Mutating a minibinder against a CbiX/SirB domain

The binder covered a surface of mixed character on the CbiX/SirB N-terminal domain-containing protein from a Gammaproteobacteria bacterium: an arginine-bearing loop and its adjoining polar helix, a central loop with exposed backbone, and a largely hydrophobic C-terminal helix.

Target: MQSLILIAHGSRRPESNAEIQMVTDALRGRVADRYDYVACSFLEFAQPTIGAAIDDAVRAGRRRITILPYFLASGNHIMKDVPALLDAKKREYPDISIDMKAYIGAAQGMIELLAASV

Starting binder, 94 residues: MSELAEYVIKLMKEEEASEEEIEKARRAFERAAKGTKHPEEYAKVIPQIALLLALYEAVKKNQPPKFAKHFKRRMVYQFNYLFDDLEEAEEASQ

Predicted complex (target, then binder):
Amino acid sequence: MQSLILIAHGSRRPESNAEIQMVTDALRGRVADRYDYVACSFLEFAQPTIGAAIDDAVRAGRRRITILPYFLASGNHIMKDVPALLDAKKREYPDISIDMKAYIGAAQGMIELLAASV
Amino acid sequence: MSELAEYVIKLMKEEEASEEEIEKARRAFERAAKGTKHPEEYAKVIPQIALLLALYEAVKKNQPPKFAKHFKRRMVYQFNYLFDDLEEAEEASQ
Repeated sequence: MQSLILIAHGSRRPESNAEIQMVTDALRGRVADRYDYVACSFLEFAQPTIGAAIDDAVRAGRRRITILPYFLASGNHIMKDVPALLDAKKREYPDISIDMKAYIGAAQGMIELLAASV
Repeated sequence: MSELAEYVIKLMKEEEASEEEIEKARRAFERAAKGTKHPEEYAKVIPQIALLLALYEAVKKNQPPKFAKHFKRRMVYQFNYLFDDLEEAEEASQ
């Protein structure tokens, strides 16, 4: 089974970061057939950072890590910042599989949300 | 200021965006209306803002209130990141 790390930007407002944790907790039950390790992480303003979350997963013996960017739109974070951080971790752990999924805004799930909301 | 801009700024205020964040939004919409040296960046950003607003209106109408509130916060934060990207493009052109 694989590890799933959800990433969000993070916020100085703790209630925003708590919402991300709530999403991660709900997701864990829904993907348990494929992922037995599910965590969240943040670019800024909250712990763990993306790098620290990857370090924690590796320390827990995880060898296959999937990254899910929790962003609604394409911007510099998705196109530059997150890939750069992941590339650094791939160099640090060359024998660990780290794979990034499409961000939520580009995923088929956005279409499903629109369909369910009409 | 356009109806789109007014509505975006209203939602940002409801989510307690800082004065700095609101001013970045105002500058972005002013530049979109009056012209910019980076029309390609605005062509990437403005349609995404409009699309997210349309989706938010549908979510607000048809989804549980708790989810609609969560979506609104994620959307407004996404607006802030997109406005930051536009400011960065403008600064890079000096």

Binder helix 3 lay against the target's L72, L113 and S117, while helix 4 ran past its S16, E19, Y70 and the loop from L72 to N76. All structures and binding effects here were computed, and none was measured. Each step mutated the working design, the best so far, and was compared with it.

The first step, R74E+D85E, was expected to reduce affinity sharply. In helix 4, R74 had formed a salt bridge with target E19, hydrogen-bonded to S16 and touched I20, Y70 and L72, while D85 had hydrogen-bonded to target N76. The variant could not be placed reliably. Repulsion from E19 was plausible, but either mutation could have been responsible.

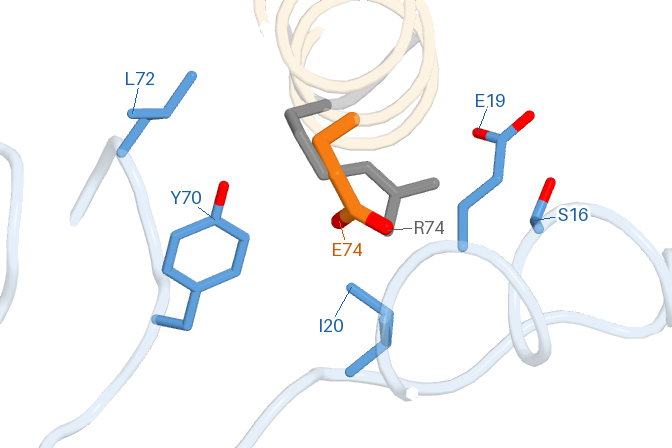
R74E beside target S16, E19, I20, Y70 and L72, with the old side chain gray, the new one orange and target residues blue. Only one of the repeated predictions is pictured each time, with dashes for its possible hydrogen bonds; the text follows the consensus of the predictions, so the two can differ.

R74S alone also brought a large expected loss of affinity, again without a dependable pose. Serine was presumably too short to replace arginine's contact with target Y70 and L72 or its polar bonds.

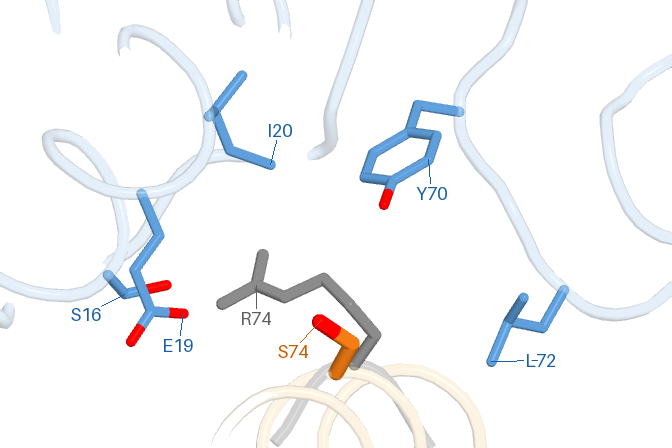
R74S overlaid on the earlier pose, with target S16, E19, I20, Y70 and L72.

N62V+Q78Y was expected to reduce affinity greatly. N62, in helix 3, had hydrogen-bonded to the backbone of target S117, and Q78, in helix 4, to that of L72 and A73. Valine has no polar group and tyrosine may have been too bulky, but the binding mode was too uncertain to tell.

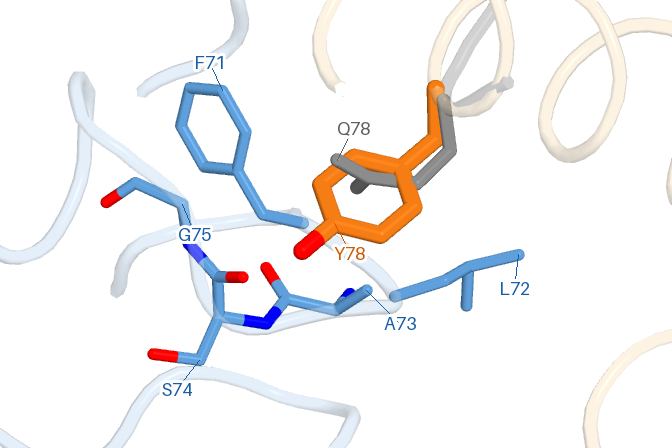
Q78Y overlaid on the earlier pose, with target residues F71 through G75.

For F71W+Y81R, affinity was expected to fall steeply. In helix 4, F71 had rested on target L72, and Y81 against H9 and H77. Enlarging one ring or trading the other for a charge could have spoiled the fit; no credible complex emerged.

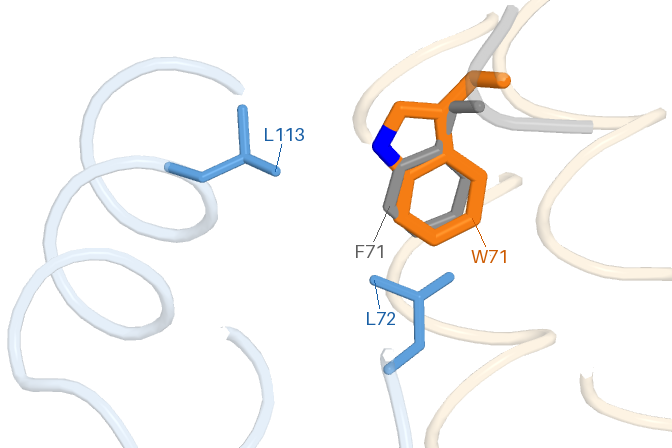
F71W overlaid on the earlier pose, near target L72 and L113.

Q78D was expected to enhance affinity. Aspartate kept the packing and backbone hydrogen bonds at target L72 and A73 and added a bond to H9, while binder Y81 gained one to target E44. A short carboxylate seemed well suited to a site offering backbone amides and a histidine. This became the working design.

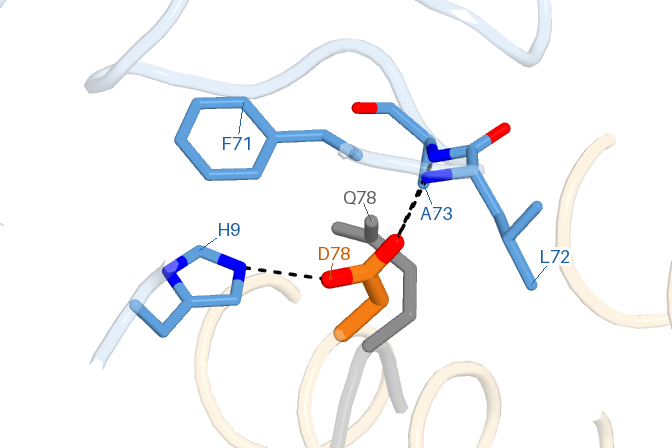
Q78D among target H9, F71, L72 and A73.

Q63F+R73K was expected to reduce affinity severely. In the loop after helix 3, phenylalanine still touched target L113 but lost glutamine's hydrogen bond to S117, and binder A58, V59 and F67 lost their contacts with that target helix. In helix 4, K73 kept the salt bridge to target E19 but left S16. The losses clustered around position 63, casting suspicion there.

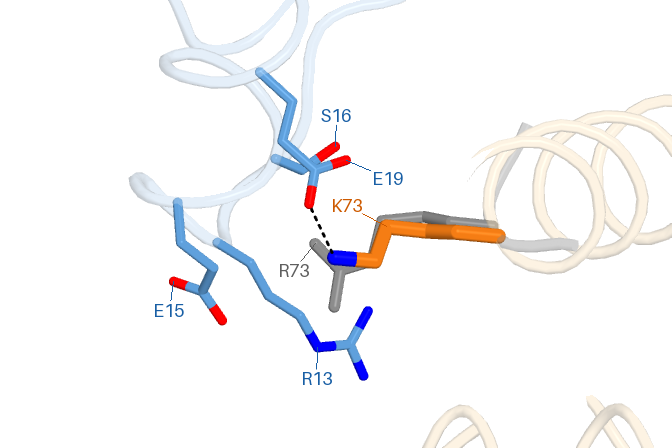
R73K near target R13, E15, S16 and E19.

With L51T+R74Q, affinity was expected to rise, and both were carried forward. Position 51, in helix 3, made no lasting target contact before or after. Q74 gave up arginine's bonds to target S16 and E19 but stayed against Y70, while binder Y77 shifted from S16 to H9 and Y81 reached L43. Arginine was thus dispensable, at least with D78 present. A neutral side chain longer than serine may have sufficed, though neither mutation was tested alone.

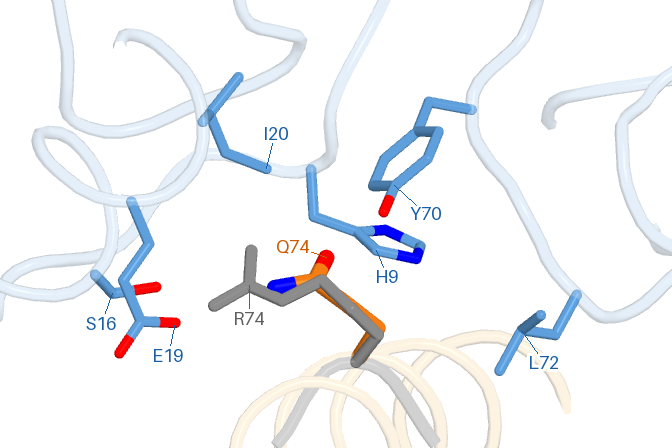
R74Q with target H9, S16, E19, I20, Y70 and L72.

S18T+R73K was expected to enhance affinity further and joined the working design. T18, in the loop after helix 1, only grazed target R12. K73 retained the E19 salt bridge and remained near the like charge of R13. Elsewhere, binder E21 paired with target R12, E16 settled against R13, and Y77 hydrogen-bonded to S16. A closer fit around the arginine loop may have explained the gain. Lysine's acceptability here also pointed toward Q63F as the earlier problem.

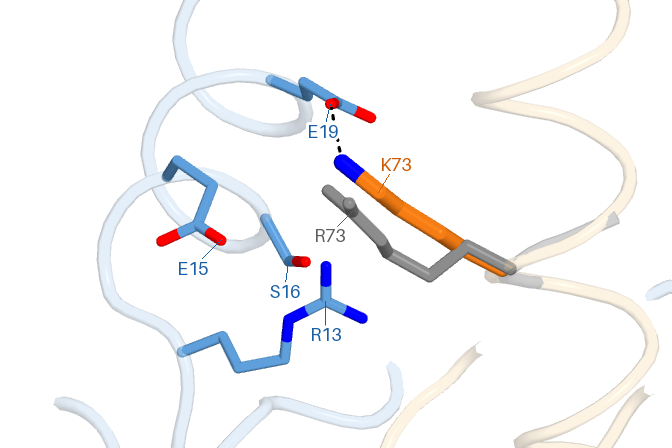
R73K facing target R13, E15, S16 and E19.

L53P+N62L was expected to reduce affinity. Leucine touched target L113, A116 and S117 but lost asparagine's backbone hydrogen bond, and binder E21 parted from target R12. Position 53 had no regular contact with the target, although proline could have distorted helix 3.

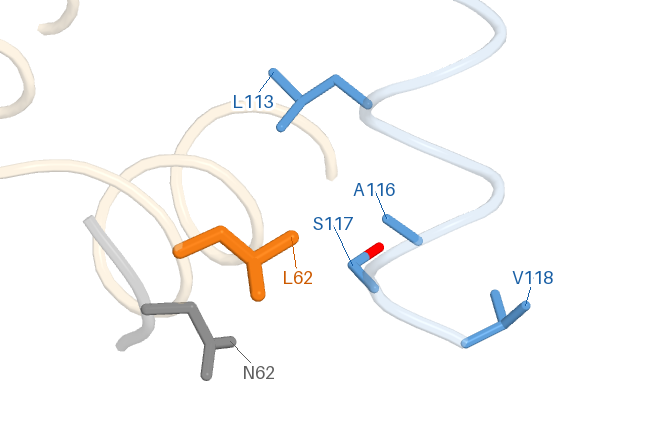
N62L beside target L113, A116, S117 and V118.

A drop in affinity was expected from E16G+Y77L. Glycine removed the binder loop's salt bridge to target R13. In helix 4, leucine still touched target H9 and S11 but could not make tyrosine's hydrogen bonds to S11 and S16. Either polar loss could have mattered.

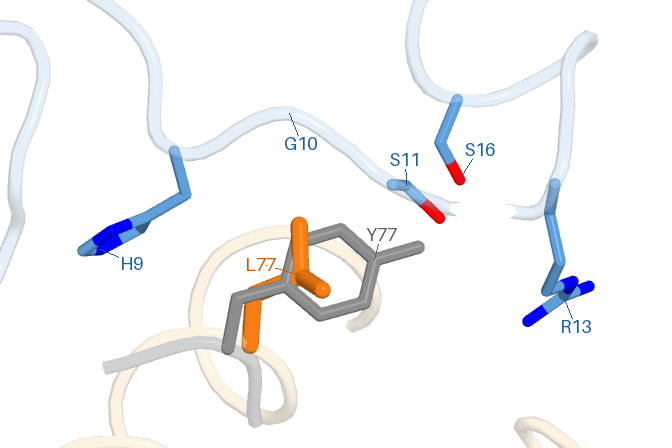
Y77L with target H9, G10, S11, R13 and S16.

A54L+N62L was expected to reduce affinity. L54, in helix 3, merely brushed target L114, where alanine had made no sustained contact. L62 hardly met target L113 and S117, and the hydrogen bonds to S117 from both binder positions 62 and 63 disappeared.

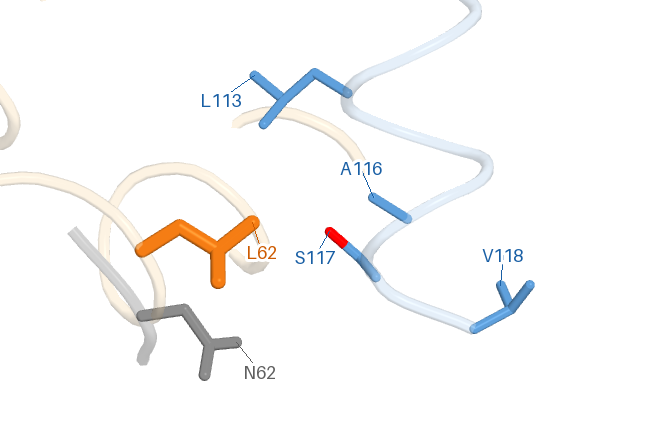
N62L near target L113, A116, S117 and V118.

A54L alone was expected to leave affinity about the same, and neither side chain engaged the target consistently. That implicated N62L in the preceding step, probably through its lost hydrogen bond.

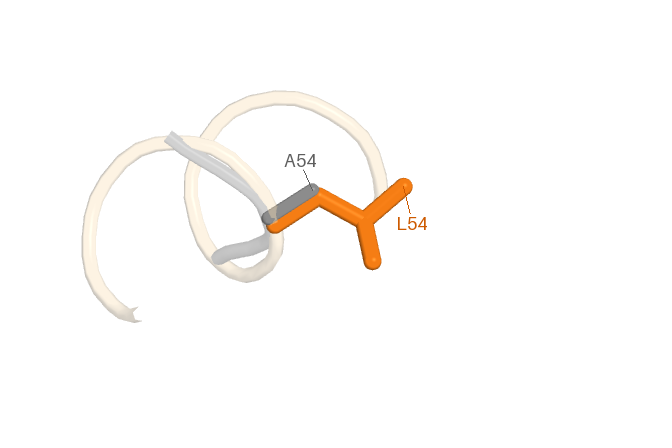
A54L, with no target residue close enough to draw.

E14P was expected to reduce affinity substantially. This helix 1 position had no stable target contact with either residue, yet binder E21 lost target R12 and Y77 lost its packing on S11. Proline may have disturbed the end of the helix, which presented the acidic residues to the arginine loop.

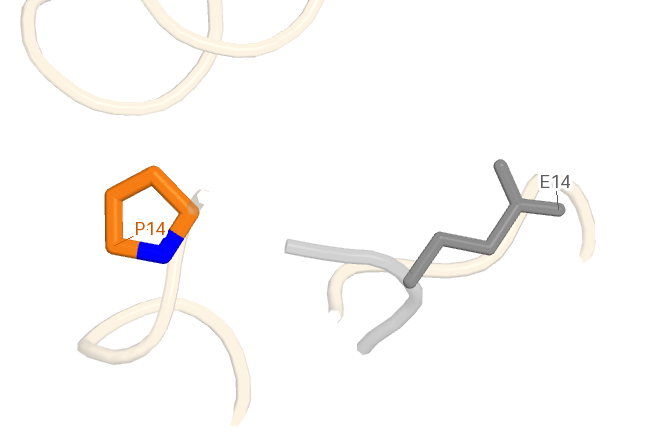
E14P with the old binder overlaid on the new pose and no target residue close enough to draw.

For E23A+Y77L, the expectation was reduced affinity. Position 23, in helix 2, stayed off the interface, while leucine again forfeited the hydrogen bonds to target S11 and S16. Small packing gains elsewhere did not compensate. The repeated result suggested that tyrosine's hydroxyl mattered, though Y77L was never isolated.

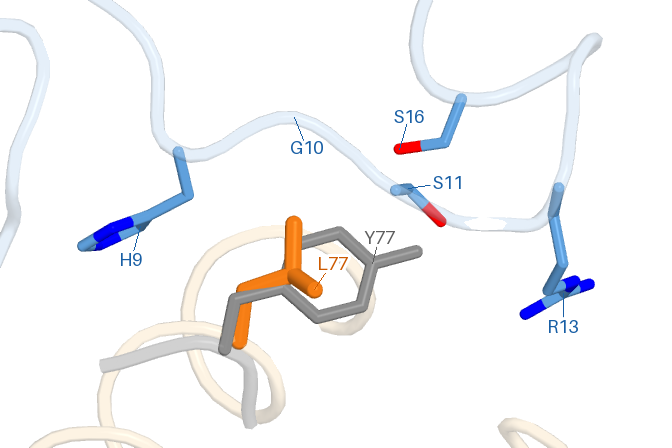
Y77L alongside target H9, G10, S11, R13 and S16.

E15Q+M75W was expected to reduce affinity drastically. Binder E15, in helix 1, had held target R13 through a salt bridge and a backbone hydrogen bond, whereas M75, in helix 4, had only skimmed target L72. Lost charge or added bulk might have been the cause, but no trustworthy pose was available.

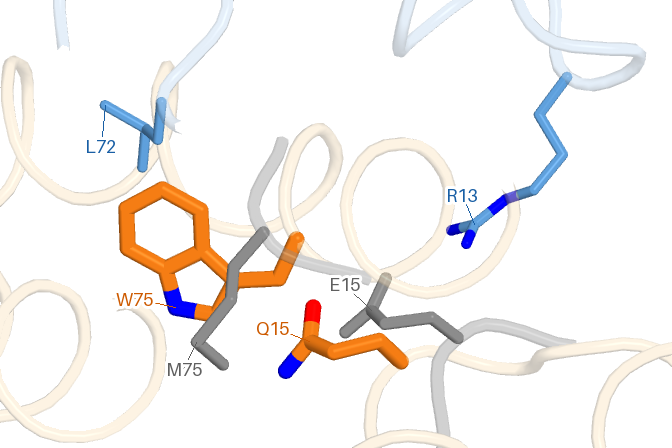
E15Q and M75W with target R13 and L72.

Q63Y+D85T also carried a large expected reduction in affinity, and its placement was unresolved. Q63 had hydrogen-bonded to target S117, and D85 to the backbone of N76 while touching G75. An aromatic ring at 63 again accompanied a poor result, though the loss of aspartate could have contributed.

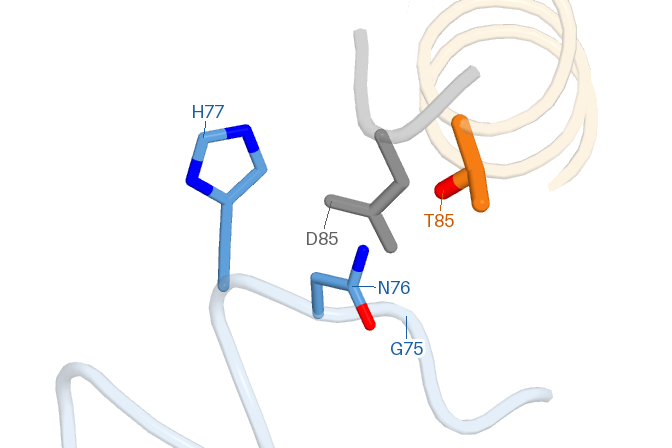
D85T near target G75, N76 and H77.

The best design overall combined S18T+L51T+R73K+R74Q+Q78D. Its interface was modelled with confidence, and it was expected to have much higher affinity than the starting binder.

Final binder: MSELAEYVIKLMKEEEATEEEIEKARRAFERAAKGTKHPEEYAKVIPQIATLLALYEAVKKNQPPKFAKHFKKQMVYDFNYLFDDLEEAEEASQ

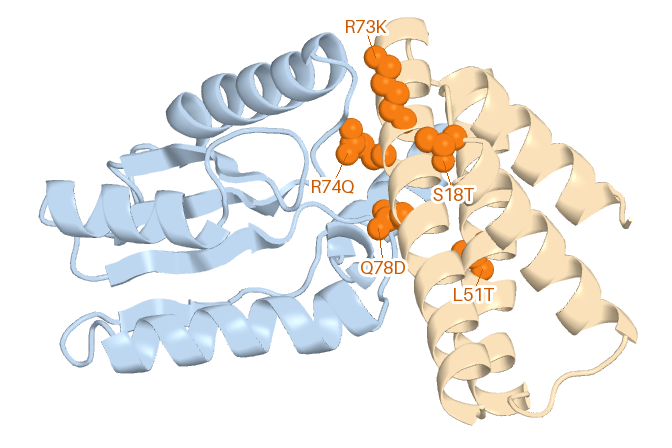
The final complex, with the target pale blue, the binder pale orange and mutated side chains as orange spheres.

For this target, the predictions favored hydrophobic packing bordered by well-placed polar groups. Binder L52, L55, V59, F67 and F71 covered target L72, L113 and L114, with the amides of N62 and Q63 bonding to S117. Acidic binder residues at 15, 16 and 21 met target R12 and R13, while H70 and a positive charge at 73 engaged E19. Along helix 4, the preferred side chains were glutamine at 74 against target Y70, tyrosine at 77 for S11 and S16, tyrosine at 81 for H9 and E44, and aspartates at 78 and 85 for the central loop's backbone. Aspartate at 78 was the only gain traced to a single mutation.

The predictions argued against serine at binder position 74 and proline at 14. Less directly, since these came in pairs, they disfavored hydrophobic residues at 62, aromatics at 63, leucine at 77, and removing the acids that faced the target's arginines. Extra hydrophobic contact did not appear to repay the loss of a hydrogen bond at the edge of this surface.